Side-chain changes in a minibinder against a stress-response A/B barrel protein

The binder covers a mostly helical surface of its target, a stress-response A/B barrel domain-containing protein. Methionine, leucine and isoleucine side chains form a hydrophobic patch there, bordered by several acidic residues and an arginine. The binder has 83 residues and meets this surface with its second and third helices.

Target sequence: MIRHIVFFSATNPDDVERIREGLMMLASIPHSTHFEVGRNLQSDAISAERVDLVVYAEFTDETALAAYKADPIYADCIALVRPLRELRIAADFKSD

Starting binder: NRIVRKAERILRAAERLARAARKAGVNVKFASVFVGIIERQVKRARTSDREEQKRLLRVVKIAYRGTKSDVKKERKKFLAALQ

The two are predicted to dock like this:
Amino acid sequence: MIRHIVFFSATNPDDVERIREGLMMLASIPHSTHFEVGRNLQSDAISAERVDLVVYAEFTDETALAAYKADPIYADCIALVRPLRELRIAADFKSD
Amino acid sequence: NRIVRKAERILRAAERLARAARKAGVNVKFASVFVGIIERQVKRARTSDREEQKRLLRVVKIAYRGTKSDVKKERKKFLAALQ
């Protein structure tokens, strides 16, 4: 099982909801076994980087993850989000 | 084709909404991005099988919610700026 985590921040705070609405389109891509977009609780005071939104998704394997990223809806989402976001940090890891 | 016709109706509603808001002076630059996404999915749906059409209709509905939400937000900003 692959755990896929992506952190986002908006350059303009007014754009957080716009980014979130765009990210929600990714829920329509069939290759994940779990998908959600969360709003950061802002509970951590240590990090200098602001994080507004988190995408969390699960995939059976790397083939499913690759198919998700290759879907036309993924490209549409990137095009909408990229001009609005400042931070994008992603990590993928295998769960035991 | 009922699924494609539904998606086309949503596209027309989104276009009418953005056009009416722009005519009223509301900034529709971002809402228009969602309208463009809807249009792209309608075009894809016209040449797709039934299962893909169902998926694309879901995307169209999500993007329409985005259109409405952005127009509402920008209308509120516009009205506040008049005060």
């Amino acid at each position: 099982m692959i755990r896929h985590i992506v952190f986002f921040s908006a350059t303009n705070p007014d754009d957080v909801e716009r980014i979130r609405e765009g990210l929600m389109m990714l829920a329509s891509i069939p290759h994940s076994t779990h998908f959600e977009v969360g709003r950061n609780l802002q509970s951590d005071a240590i990090s200098a980087e602001r994080v507004d939104l988190v995408v969390y998704a699960e995939f059976t394997d790397e083939t499913a993850l690759a198919a998700y990223k290759a879907d036309p809806i993924y490209a549409d989402c990137i095009a909408l989000v990229r001009p609005l976001r400042e931070l994008r940090i992603a990590a993928d890891f295998k769960s035991d | 084709n009922r699924i494609v016709r539904k998606a086309e109706r949503i596209l027309r509603a989104a276009e009418r909404l953005a056009r009416a808001a722009r005519k009223a002076g509301v900034n529709v630059k971002f809402a228009s991005v969602f309208v463009g996404i809807i249009e792209r999915q309608v075009k894809r749906a016209r040449t797709s099988d039934r299962e893909e059409q169902k998926r694309l209709l879901r995307v169209v509905k999500i993007a329409y919610r985005g259109t409405k939400s952005d127009v509402k937000k920008e209308r509120k900003k516009f009205l506040a700026a008049l005060q």

All structures and binding outcomes here are predictions, with no affinity measurements behind them. Each round changes the binder that is the running best, initially the starting design, and is judged against it.

Round 1 combines F30M and I37F on helix 2, and predicted affinity falls sharply. F30 touches target R18, L80 and L84, whereas methionine keeps only L84. At position 37, phenylalanine retains target M25 and trades L80 for D76 and C77. Both positions thus let go of target L80, which may explain the loss, though neither change is tested alone here. Both are dropped.

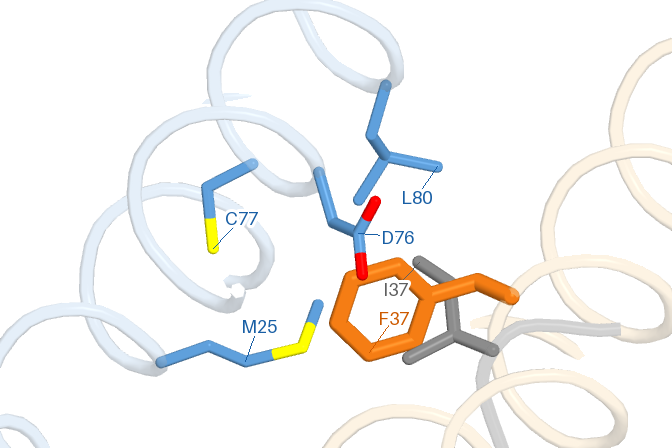
I37F beside target M25, D76, C77 and L80, with the old side chain gray, the new one orange and target residues blue. Only one of the repeated predictions is pictured each time, with dashes for its possible hydrogen bonds; the text goes by what most predictions agree on, which may be fewer bonds.

Round 2 tries I37F with G66A and K73R, giving a better predicted binder. This time F37 keeps target M25 and L80 while adding D76 and C77. A66 rests against target E21, which glycine only grazed. R73 gives up the lysine's contacts with target D14 and remains near the like-charged R18. Fuller packing is a plausible reason for the gain, but the credit cannot be divided. All three changes enter the running best.

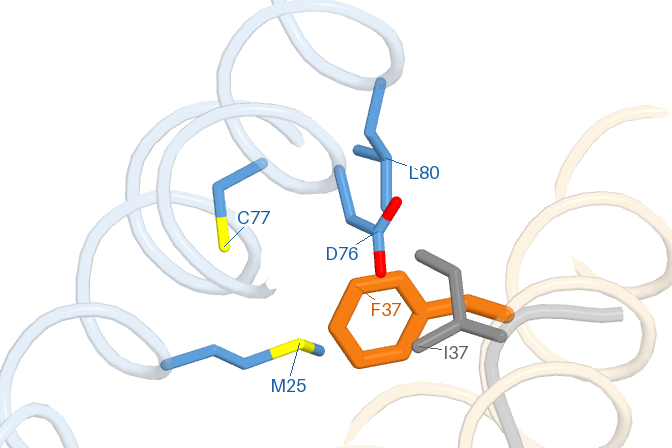
I37F with target M25, D76, C77 and L80.

Round 3 makes F30M, E74L and K77V, and the result is a much poorer predicted binder. M30 loses target L80. On helix 3, E74 had formed a salt bridge with target R18, and K77 another with target D14. Their hydrophobic replacements cannot pair with those charges and find little to lean on, so the design seems to give up useful attractions for nothing.

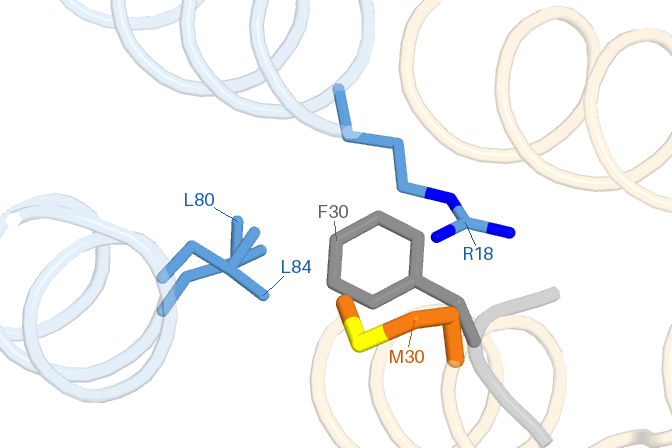
F30M near target R18, L80 and L84.

In round 4, R44Y, A66K and K77E make predicted affinity fall steeply. The variant cannot be placed reliably on the target, so its new contacts are unknown. Previously, R44 paired with target D76, A66 lay against target E21, and K77 paired with target D14. Removing one positive charge and reversing another, each opposite an aspartate, is a possible cause.

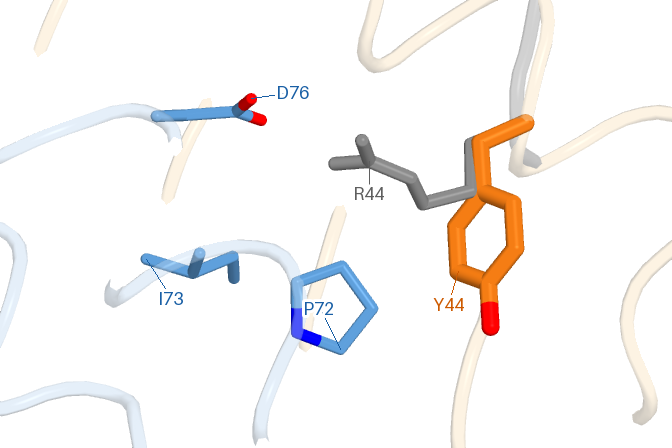
R44Y with target P72, I73 and D76, the variant superimposed on the earlier design's pose.

Round 5 brings F34R, A66R and R73H, yielding a far poorer predicted binder. R34 keeps the phenylalanine's contact with target L80 but loses M25, and H73 only brushes target R18. R66 does gain a salt bridge to target E21. Meanwhile, binder A63 loses target M25 and binder K77 loses target D14. The new charge pair apparently cannot make up for the disturbance around it.

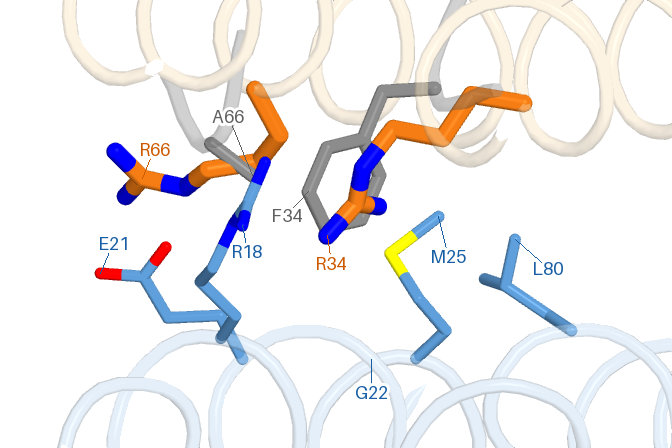
F34R and A66R among target R18, E21, G22, M25 and L80.

Round 6 is R44K alone, and predicted affinity falls sharply. Arginine lies against target P72 and forms a salt bridge with D76, while lysine hardly reaches P72 and makes no bridge. Binder F37 also slips off target L80. Since the charge is unchanged, the likely requirement is arginine's longer reach and its flat guanidinium group, which can both pack and donate hydrogen bonds.

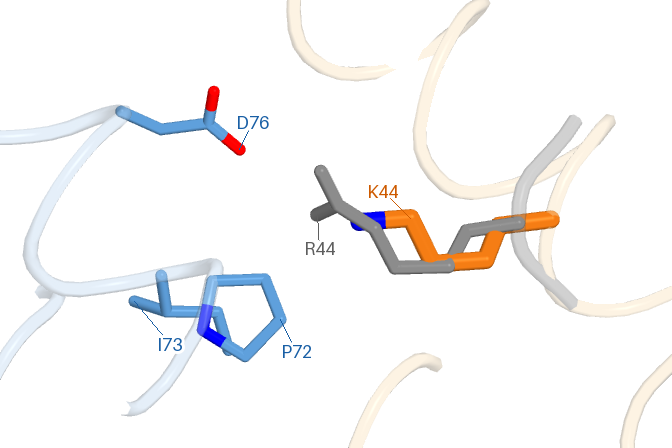
R44K beside target P72, I73 and D76.

With F34I, F37H and R44H, round 7 produces a much poorer predicted binder. The smaller I34 only skims target M25 and L80, where phenylalanine sat firmly. H37 gains a hydrogen bond to target D76 but loses C77 and L80, and H44 holds neither of the arginine's partners. Thinner hydrophobic coverage and the missing salt bridge could both contribute.

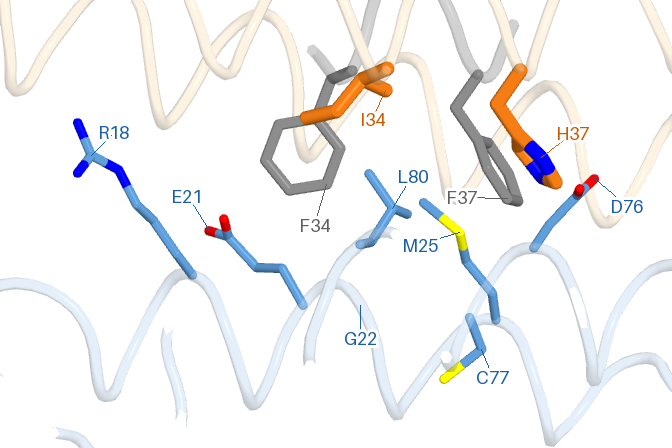
F37H and F34I with target residues including M25, D76, C77 and L80.

Round 8 pairs A66R with D70Y, and predicted affinity falls a long way. Here R66 leaves target E21 for M24 and comes close to the positive R20. Y70 loses the aspartate's salt bridge to target R18, and binder K77 loses its bridge to target D14. Arginine at 66 therefore finds different partners in rounds 5 and 8, and both times contacts break elsewhere, perhaps because it is too bulky.

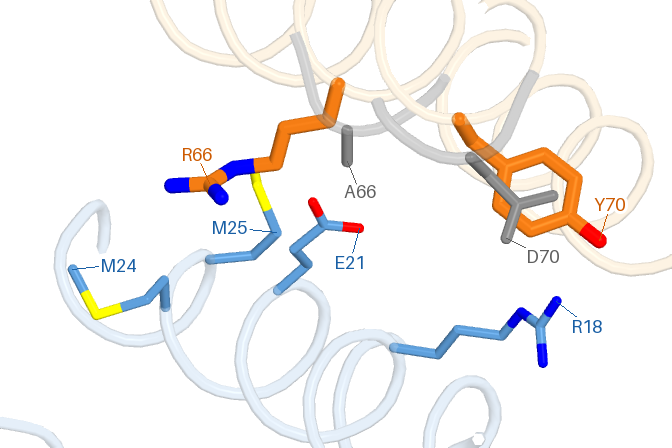
A66R and D70Y near target R18, E21, M24 and M25.

Round 9 tests F30M by itself, and predicted affinity is about unchanged. Methionine reaches target R18, L80 and L84 just as phenylalanine does, so a flexible hydrophobic chain seems able to stand in for the ring. This variant differs from that of round 1 only by G66A and K73R, which suggests that one or both of those matter. The running best keeps F30.

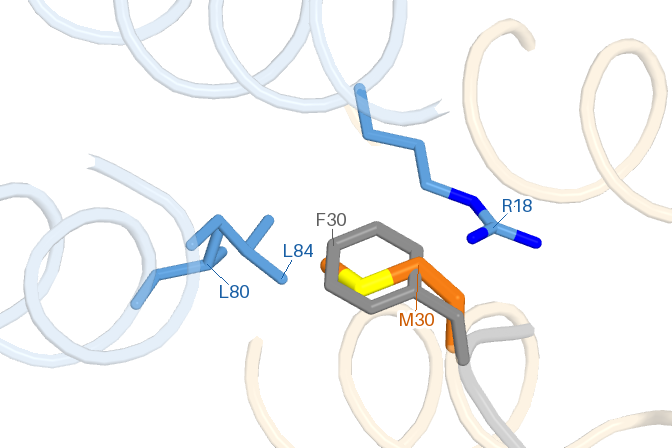
F30M against target R18, L80 and L84.

Round 10, E74D, gives a poorer predicted binder. Both acids form a salt bridge with target R18, and no other contact shifts, so the contacts do not explain the result. The shorter aspartate may make the pair with less favorable geometry.

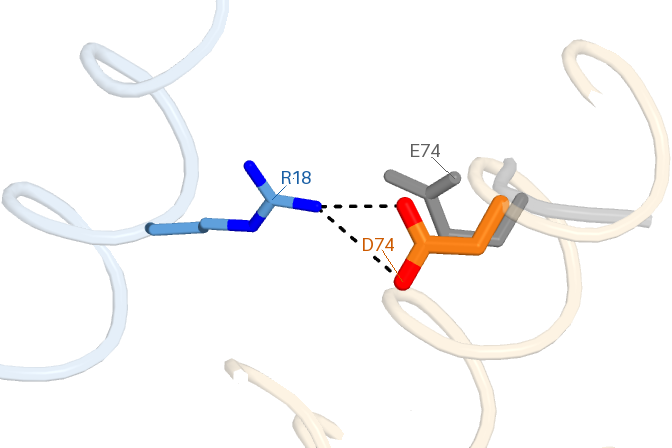
E74D beside target R18.

In round 11 the change is R73E, and predicted affinity falls. R73 sits near the like charge of target R18, so an acid might look helpful, but E73 finds no lasting partner. Target D14 and E17 are also nearby, and the neighborhood as a whole may suit a positive residue better.

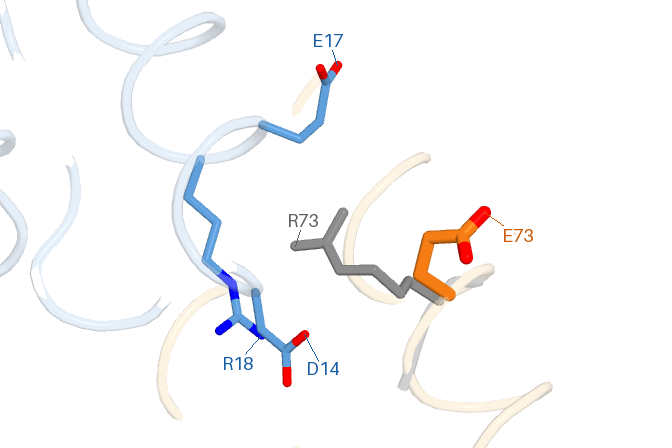
R73E with target D14, E17 and R18.

Round 12 combines R44H, A66G and E74A into a far poorer predicted binder. H44 loses target P72 and D76, G66 pulls back from target E21, and A74 cannot bridge to target R18. Binder F34 and A63 also lose target M25. With losses on both helices, no single change can be blamed, although the result agrees with rounds 6 and 10.

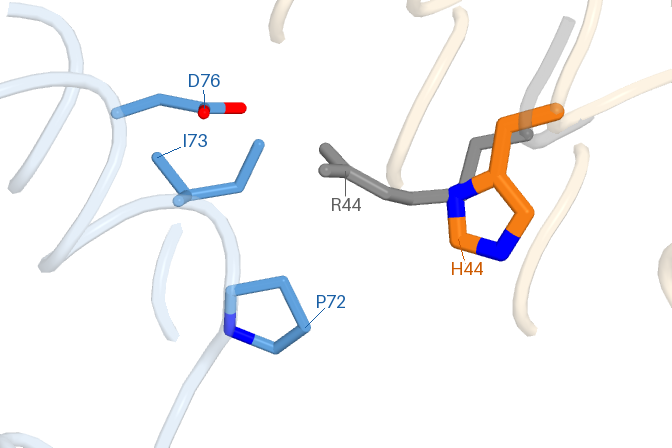
R44H near target P72, I73 and D76.

Round 13 introduces L56Y, and predicted affinity rises. Leucine at this helix 3 position scarcely meets target I73, whereas the larger tyrosine settles against it. Nearby, binder V59 gains target M25 and S28, and binder R58 hydrogen bonds to the backbone of S28. The ring probably fills out a loosely packed edge of the interface. L56Y joins the running best.

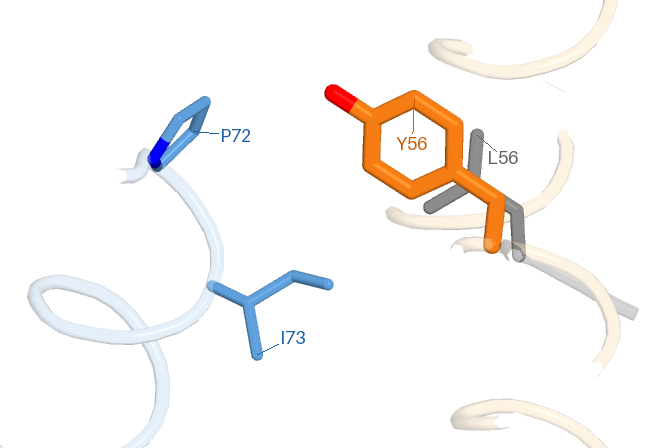
L56Y beside target P72 and I73.

Round 14 makes K29D and A63L, and this is a better predicted binder. Position 29 has no stable target contact with either residue. L63 touches target M25 as alanine did, but offers more hydrophobic surface. Binder F34 and F37 both leave M25, the first gaining target R18 and E21 and the second target A79. Leucine may take over the methionine and let the rings spread outward, though an indirect effect of D29 cannot be excluded. Both changes are carried forward.

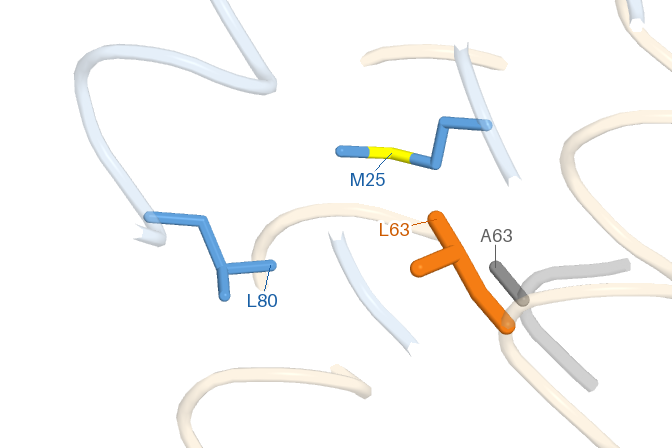
A63L with target M25 and L80.

Round 15 tries F30M with R58K, leaving predicted affinity roughly level. M30 again preserves the contacts with target R18, L80 and L84. K58 meets target S28 more fully than arginine did, while binder F34 loses target E21. These modest shifts bring no clear benefit, and the running best stays.

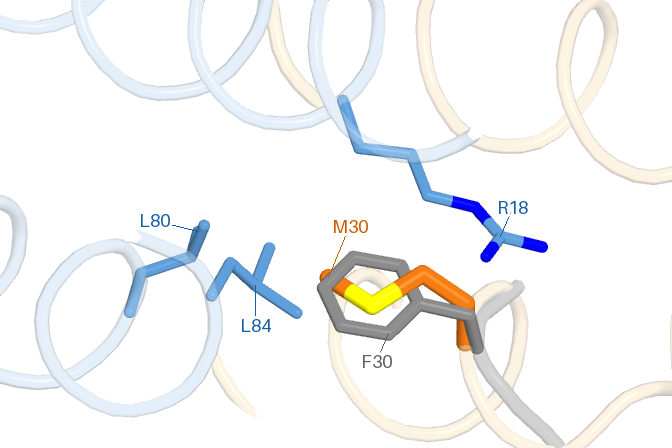
F30M among target R18, L80 and L84.

In round 16, with F30D and D70A, predicted affinity falls steeply. D30 forms a salt bridge with target R18, but abandons L80 and L84 and approaches the negative D15. A70 loses its own position's bridge to target R18, and the bridges from binder E74 and K77 disappear too. One new pair seems a poor exchange for hydrophobic packing and an existing charge network.

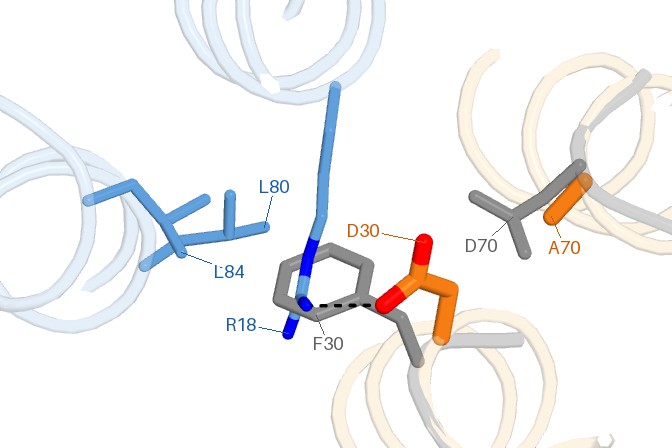
F30D and D70A near target R18, L80 and L84.

Round 17 pairs Q41K with R58Y and gives a poorer predicted binder. K41 replaces a hydrogen bond to target D76 with a salt bridge, and Y58 makes fuller contact with target S28. Elsewhere, however, binder F30, R44 and V59 lose their packing against target L80, P72 and I73, respectively. Binder R40 and R44 already pair with D76, so another positive charge may add too little to offset this.

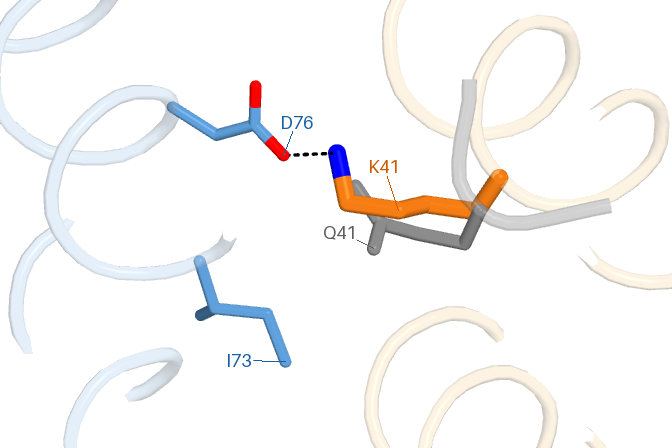
Q41K beside target I73 and D76.

The best design overall comes from round 14. It carries K29D, I37F, L56Y, A63L, G66A and K73R, and is a far better predicted binder than the start, with a confidently modelled interface.

Final binder: NRIVRKAERILRAAERLARAARKAGVNVDFASVFVGFIERQVKRARTSDREEQKRYLRVVKILYRATKSDVKRERKKFLAALQ

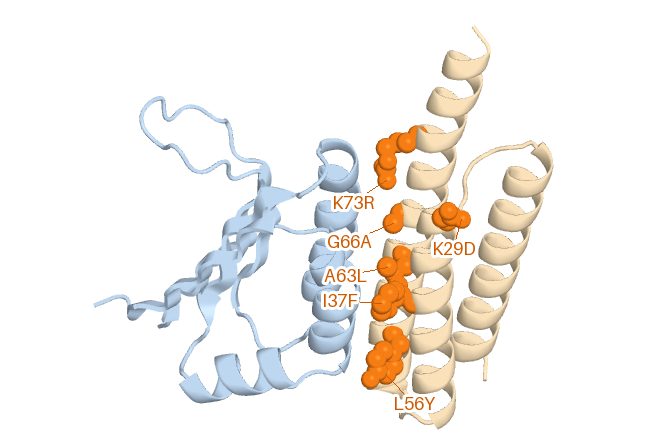
The final complex, with the target pale blue, the binder pale orange and side chains that differ from the start as orange spheres.

For this target, the predictions favor substantial hydrophobic side chains over the central patch. Binder F30, F34 and F37 surround target L80, binder V59 and L63 cover target M25, and binder Y56 reaches target I73. Methionine is tolerated at 30 in the improved designs, and alanine appears to suit 66. Of the retained changes, only L56Y shows its benefit in isolation.

Around that patch, the predictions favor charged partners of the proper length and shape. Target D76 is served by arginine at binder position 44, supported by R40 and a neutral Q41. Binder D70 and E74 pair with target R18, binder K77 pairs with target D14, and arginine does better than glutamate at binder position 73. They argue against shortening R44 or E74 even with the charge preserved. On the weaker evidence of combined changes, they also argue against polar residues at 30, 34 or 37, long basic residues at 66, and any new salt bridge that comes at the cost of existing packing.